# Fitting a helical minibinder to a sulfur carrier protein

The starting design is a 70-residue minibinder with three helices, and the modelling cannot say with confidence where it sits on its target. That target is the sulfur carrier subunit of molybdopterin synthase from Bacteroidota.

Target sequence: MKVTIKYFGMIAETAGKSEEILDLKSGFSVQDLKDLQVQKYKIADPEAVQIAVNQDLNSNLDLKEGDEVAFLPPFAGG

Starting binder: SEEAIVNIYRTYLEKADKGNEKEVRKILQSALNLFKELVKQGKLSEETMQIAANYKVDIYFALERAAKAQ

Folding the sequences together gives this model.
Amino acid sequence: MKVTIKYFGMIAETAGKSEEILDLKSGFSVQDLKDLQVQKYKIADPEAVQIAVNQDLNSNLDLKEGDEVAFLPPFAGG
Amino acid sequence: SEEAIVNIYRTYLEKADKGNEKEVRKILQSALNLFKELVKQGKLSEETMQIAANYKVDIYFALERAAKAQ
């Protein structure tokens, strides 16, 4: 399943990119993706990172083909 | 009040949808400064914080659109 990941603010600087496409196992959760990318790029303070799926913070916990997943910095992190 | 804060963020989003990249960056910074100040004061309910966070998300995506439109 292919998903688009977008990184905003300091998270984009940490990842070294603003966008990428990943091919993930079917049934991969939003939390699984967050944990994977936090570990991959060594994103600081992962509990403060907000995840939006298709521009919605109240999204489903499971990912589907073509989802857009945004990694957003915390309120205080600018 | 919480209603006033929500109206401010709605206004930010309306301006961001029509702004160029430079204008939208200023709008986003204003929204983030307001978020920071309200969190620091501890005066938001969880419901109001969620609404403001949703507007913040929309403003970030407006910036991306403005940047790509050049």

All structures and binding effects here are computed rather than measured, so they may be mistaken. Each variant is compared with its parent, the best design up to that point, and its edits carry forward only if it becomes the new parent.

## 1. Glu64His

Histidine replaces Glu64 on the binder's third helix, which has no reliable contacts in the unsettled starting design. The result is a predicted loss. The variant finds no clear placement either, so contacts cannot explain the difference.

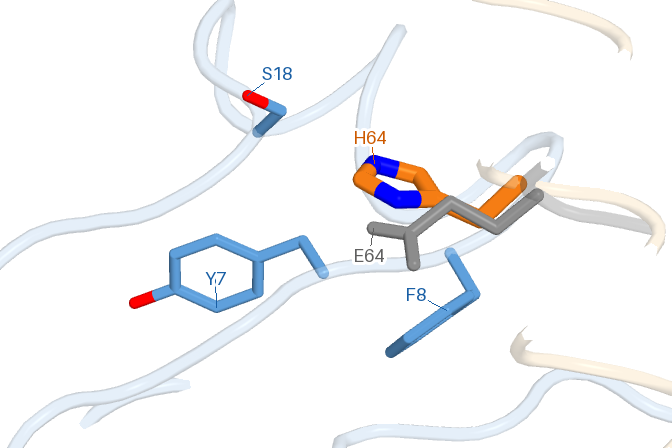
Glu64His near target Tyr7, Phe8 and Ser18, with the old binder laid onto the new pose: old side chain gray, new one orange, target residues blue. Each close-up shows one of several predicted models, with close polar atoms joined by dashes; the text counts only contacts that most of the models share.

## 2. Asn54Gln

Binder Asn54, also on helix 3 and without assignable contacts, grows by one carbon while keeping its amide. This brings a predicted gain, and the variant becomes the parent.

The binder now has a defined placement, with Gln54 hydrogen bonding to the backbone of target Gln55 and Leu57. The extra reach probably lets the amide meet this loop, whose backbone offers polar partners even at a hydrophobic residue.

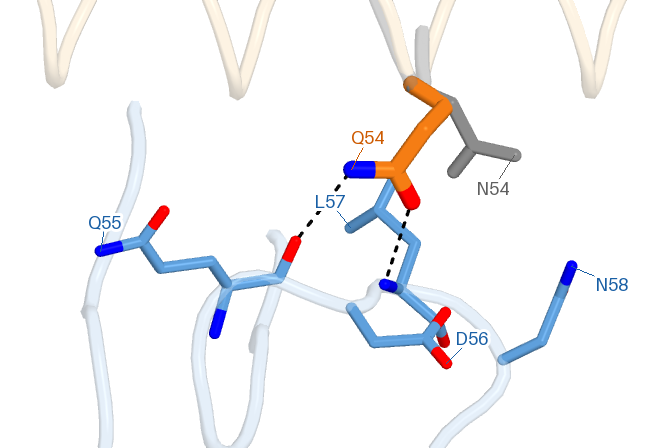
Asn54Gln beside target Gln55, Asp56, Leu57 and Asn58.

## 3. Phe61Gln

In the new parent, Phe61 on helix 3 rests against target Phe8, Gln55, Glu68 and Ala70. Swapping it for glutamine causes a large predicted loss. The binder's placement becomes uncertain, likely because a flexible polar amide cannot replace a broad nonpolar ring against the target's strands.

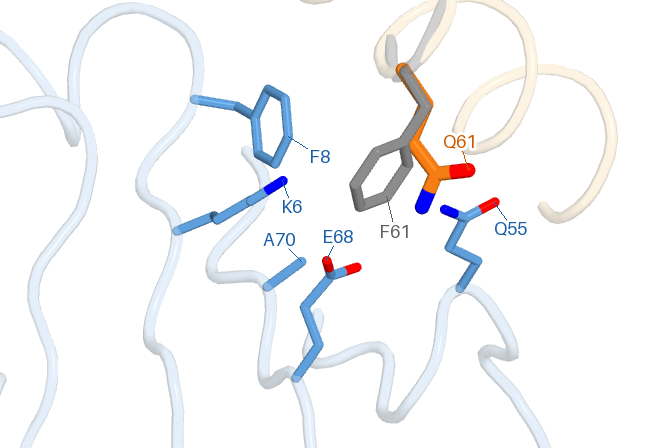
Phe61Gln laid onto the parent's pose, with target Lys6, Phe8, Gln55, Glu68 and Ala70.

## 4. Ala53Arg, Val57Ile and Phe61Gly

These edits run along helix 3. Binder Ala53 touches target Phe75, Val57 meets target Gln55, Leu57 and Leu72, and Phe61 covers the patch around target Phe8.

The predicted loss is large, and no dependable binding position remains. Deleting the ring is a plausible cause, especially as glycine also weakens helices, but the bulkier residues at 53 and 57 may contribute.

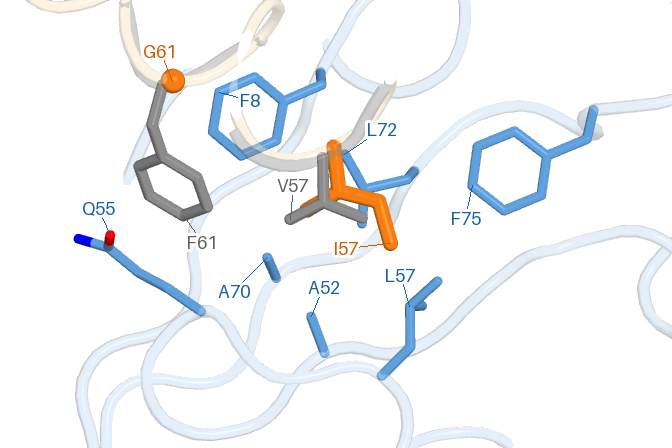
Val57Ile and Phe61Gly laid onto the parent's pose, with target residues including Phe8, Leu57 and Leu72.

## 5. Lys56Ile

Lys56 on binder helix 3 hydrogen bonds to the backbone of target Pro73 and leans on target Phe75. With isoleucine there, predicted binding is essentially unchanged, and the parent stays.

Ile56 gives up the hydrogen bond but still touches Phe75, while binder Val39 picks up target Ala76. Nonpolar packing may make up for the missing bond.

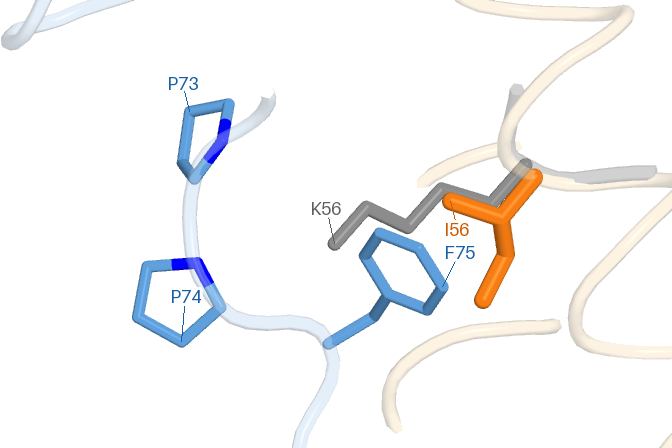
Lys56Ile with target Pro73, Pro74 and Phe75.

## 6. Lys56Leu, Tyr60Leu and Glu64Ala

Lys56, the partner of target Pro73 and Phe75, changes alongside two other helix 3 residues. Binder Tyr60 lies against target Phe8, Leu72 and Pro73. Binder Glu64 touches target Phe8 and forms a salt bridge with target Lys6, though it sits near the target's like-charged Glu19.

Together the edits give a predicted loss and leave the docking unresolved. Removing a hydrogen bond, a ring and a charge pair at once obscures which matters most.

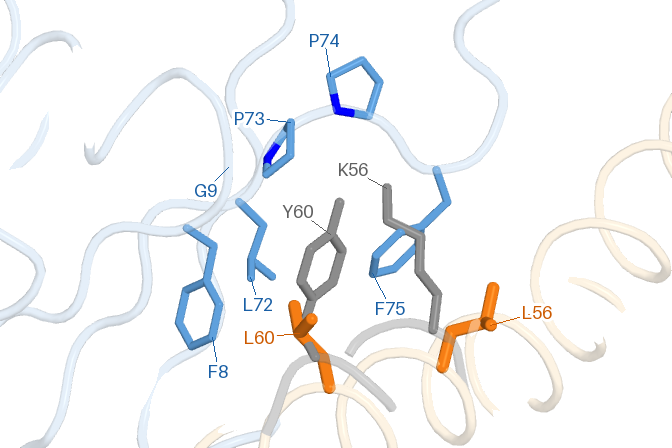
Tyr60Leu and Lys56Leu near target Phe8, Leu72, Pro73 and Phe75.

## 7. Phe35Val

On binder helix 2, Phe35 contacts target Phe75. Shrinking it to valine produces a predicted loss. Val35 still reaches Phe75, but a small branched group probably covers less of that ring than another aromatic side chain does.

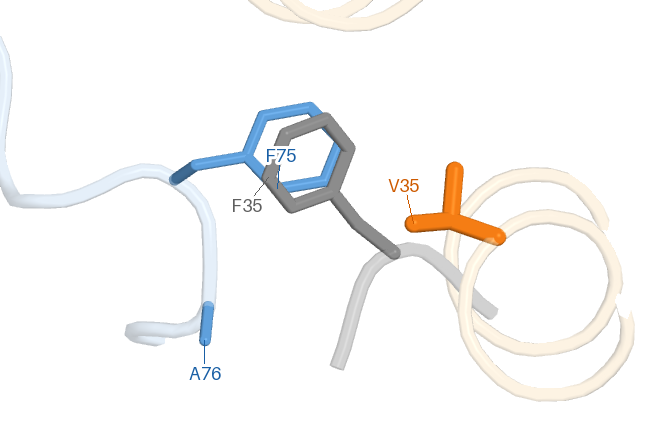
Phe35Val beside target Phe75 and Ala76.

## 8. Phe61Ile

Isoleucine takes the place of binder Phe61, which meets target Phe8, Gln55, Glu68 and Ala70. A large predicted loss follows, and the binder no longer settles clearly. Since isoleucine is also hydrophobic, the site seems to depend on the ring's size or flat shape as well.

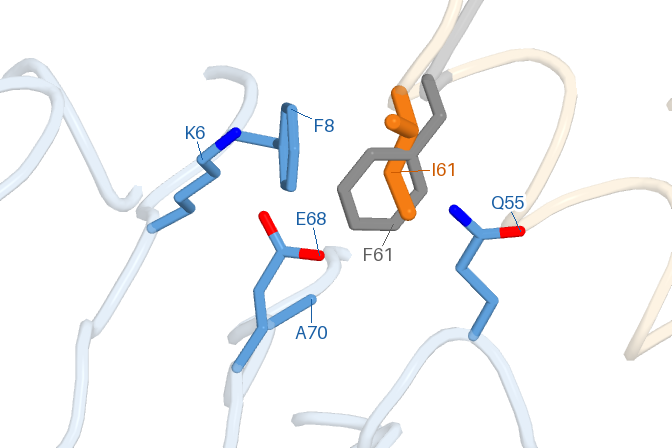
Phe61Ile with target Lys6, Phe8, Gln55, Glu68 and Ala70.

## 9. Phe61Ser

The same binder ring, against target Phe8 and Ala70, now becomes a small polar serine. This too is a large predicted loss, with no trustworthy placement. Serine likely leaves most of the ring's space empty.

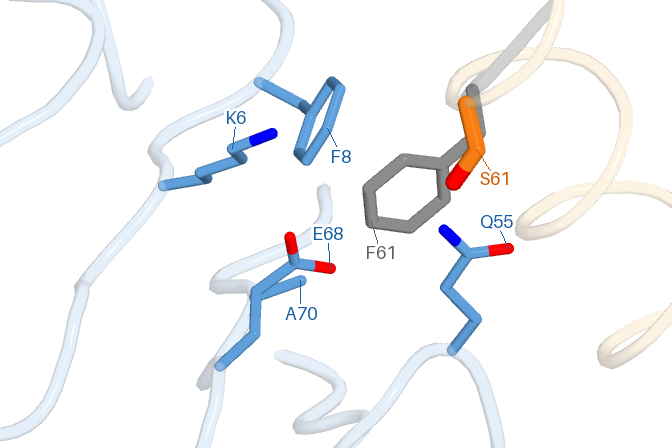
Phe61Ser laid onto the parent's pose, near target Lys6, Phe8, Gln55, Glu68 and Ala70.

## 10. Ala53Met, Gln54Tyr and Lys56Ala

In the parent, Ala53 and Lys56 both touch target Phe75, while Gln54 and Lys56 hydrogen bond to the target's loop backbones. Replacing all three leads to a large predicted loss.

The new contacts cannot be assigned. Tyrosine probably cannot mimic glutamine's bonding geometry, and methionine may crowd Phe75, but no edit is isolated here.

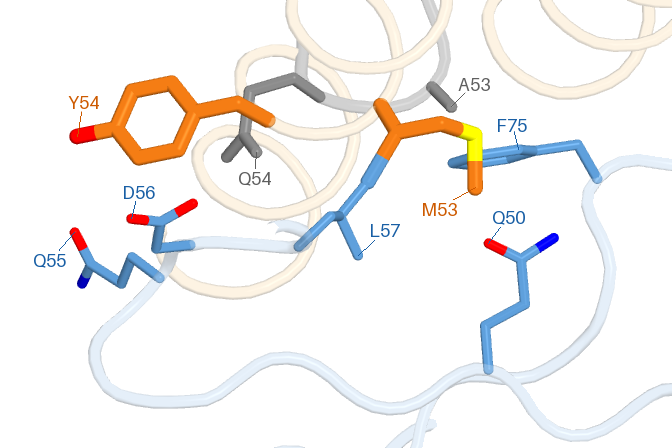
Gln54Tyr and Ala53Met with target Gln50, Gln55, Asp56, Leu57 and Phe75.

## 11. Ala53Val

Binder Ala53, whose methyl group touches target Phe75, is enlarged to valine. The variant shows a predicted loss, even though Val53 keeps Phe75 and adds target Leu57. The contacts do not explain this, though valine's branching may fit awkwardly or suit the helix less well.

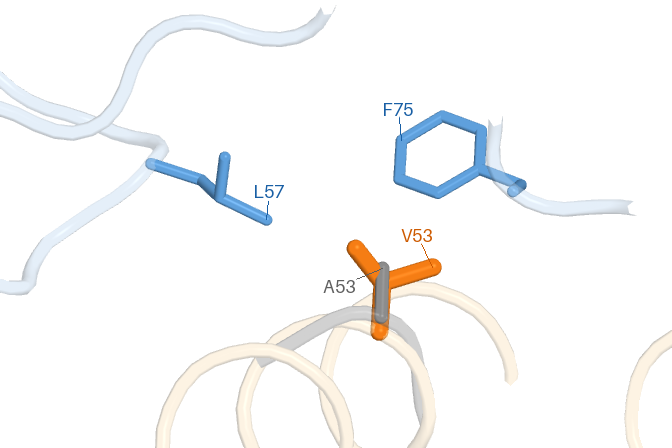
Ala53Val with target Leu57 and Phe75.

## 12. Lys56Tyr

Tyrosine replaces binder Lys56, which bonds to target Pro73 and touches target Phe75. The outcome is a predicted loss.

Tyr56 keeps the Phe75 contact and drops the hydrogen bond. Isoleucine does the same without penalty, so the likelier problem is that tyrosine's bulk or shape compensates less well.

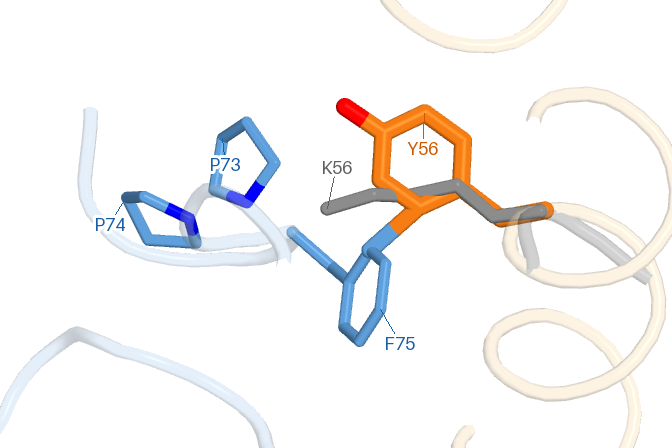
Lys56Tyr beside target Pro73, Pro74 and Phe75.

## 13. Phe61Arg

Arginine brings a positive charge to where binder Phe61 touches target Phe8, Gln55, Glu68 and Ala70. The edit incurs a large predicted loss and leaves the binder without a definite position. Any attraction to Glu68 apparently cannot replace the ring's packing.

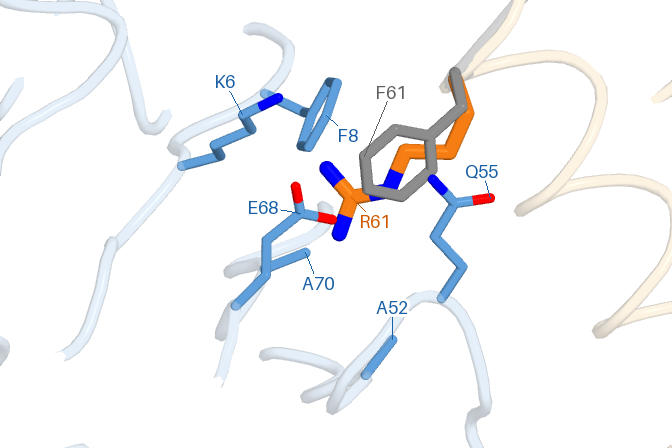
Phe61Arg laid onto the parent's pose, with target residues including Phe8, Glu68 and Ala70.

## 14. Lys56Val, Tyr60Trp and Glu64Phe

Hydrophobic side chains replace binder Lys56 beside target Pro73 and Phe75, Tyr60 against target Phe8, Leu72 and Pro73, and Glu64 opposite target Lys6. The combination is a large predicted loss, with uncertain docking. Oversized rings or the missing salt bridge could be responsible, but their effects cannot be separated.

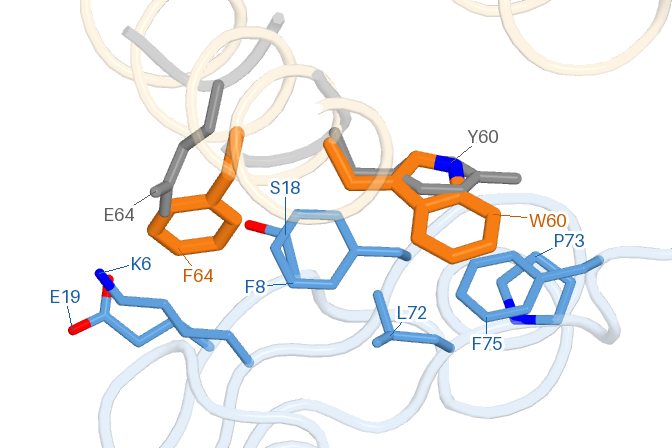
Tyr60Trp and Glu64Phe near target Lys6, Phe8, Glu19, Leu72 and Pro73.

## 15. Ala53Ile, Gln54Leu and Tyr60Thr

These edits alter binder Ala53 at target Phe75, Gln54 at the backbone of target Gln55 and Leu57, and Tyr60 by target Phe8 and Leu72. Again the predicted loss is large, and no clear interface emerges.

Each edit offers a possible reason: isoleucine is branched like the valine of variant 11, leucine's side chain cannot hydrogen bond, and threonine is much smaller than tyrosine.

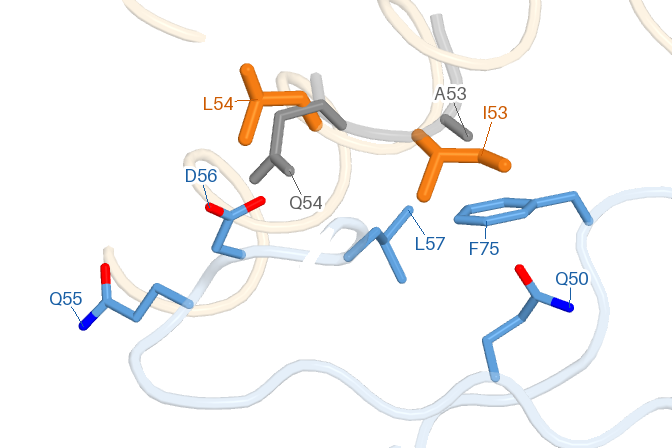
Gln54Leu and Ala53Ile laid onto the parent's pose, with target Gln50, Gln55, Asp56, Leu57 and Phe75.

## 16. Phe35Ser, Lys36Arg and Glu64Asp

On binder helix 2, Phe35 touches target Phe75 and Lys36 has no consistent partner. On helix 3, Glu64 meets target Lys6 and Phe8. Editing all three yields a predicted loss.

Ser35 makes no lasting contact, while Arg36 reaches Phe75. Asp64 retains the salt bridge and the Phe8 contact, and binder Lys56 gains a hydrogen bond to target Gln50. Losing the ring at 35 may outweigh the additions, consistent with variant 7, though the other edits could matter too.

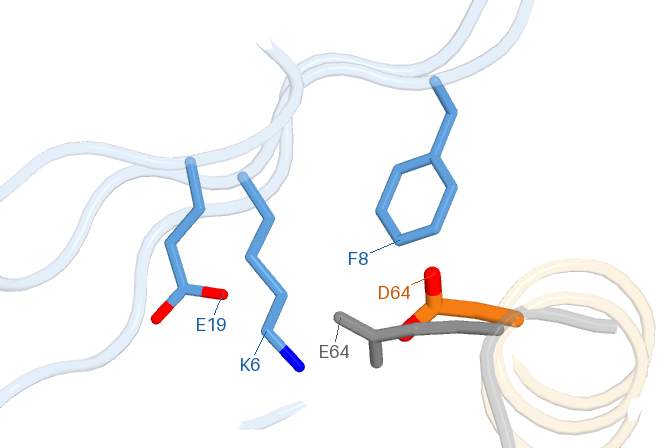
Glu64Asp with target Lys6, Phe8 and Glu19.

## 17. Tyr12Phe, Val24Ala and Lys56Ile

Binder Tyr12 on helix 1 and Val24 on helix 2 have no persistent contact with the target. They change together with Lys56, the partner of target Pro73 and Phe75. The result is a large predicted gain, and all three edits are kept.

Ile56 rests on Phe75 without the bond to Pro73, and binder Val39 again meets target Ala76. Binder Val57 and Tyr60 now also reach Phe75, with Val57 letting go of target Leu72.

Phe12 and Ala24 do not engage the target. Yet Lys56Ile alone is neutral, so at least one of them appears to matter, perhaps by adjusting how the helices pack and possibly in concert with Ile56.

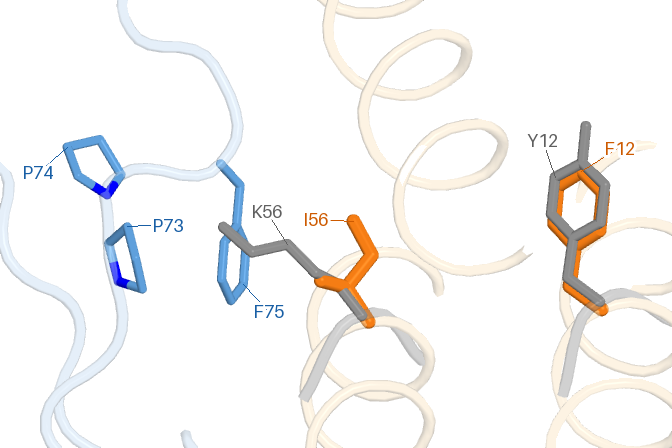
Lys56Ile and Tyr12Phe, with target Pro73, Pro74 and Phe75.

## The resulting design

Variant 17 is the best overall, with a confidently modelled interface and a large predicted gain over the start. It carries Tyr12Phe, Val24Ala, Asn54Gln and Lys56Ile.

Final binder: SEEAIVNIYRTFLEKADKGNEKEARKILQSALNLFKELVKQGKLSEETMQIAAQYIVDIYFALERAAKAQ

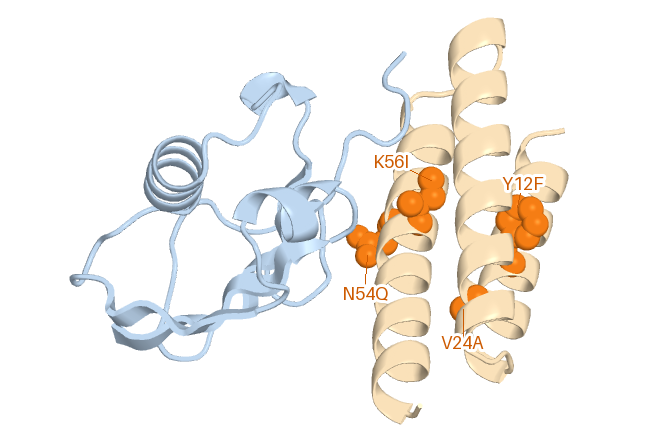
The final complex, with the target pale blue, the binder pale orange and side chains that differ from the start as orange spheres.

## What this target wants

The predictions favor a binder that lays helix 3 across the target's strands and neighboring loops. Binder position 61 calls for phenylalanine against target Phe8 and Ala70, while position 54 benefits from a glutamine that reaches the backbone of target Gln55 and Leu57.

Target Phe75 is the other focus, surrounded by binder Leu32, Phe35, Ala53, Ile56, Val57 and Tyr60. Here the predictions prefer an aromatic ring at 35, a small alanine at 53, and isoleucine or lysine over tyrosine at 56. Keeping Tyr60 and the salt bridge from binder Glu64 to target Lys6 looks prudent, as does retaining Phe12 and Ala24, although that evidence comes mainly from combined edits.

The changes to avoid are removing the ring at 35 or 61, enlarging position 53 with a branched side chain, and replacing several of helix 3's contact residues at once.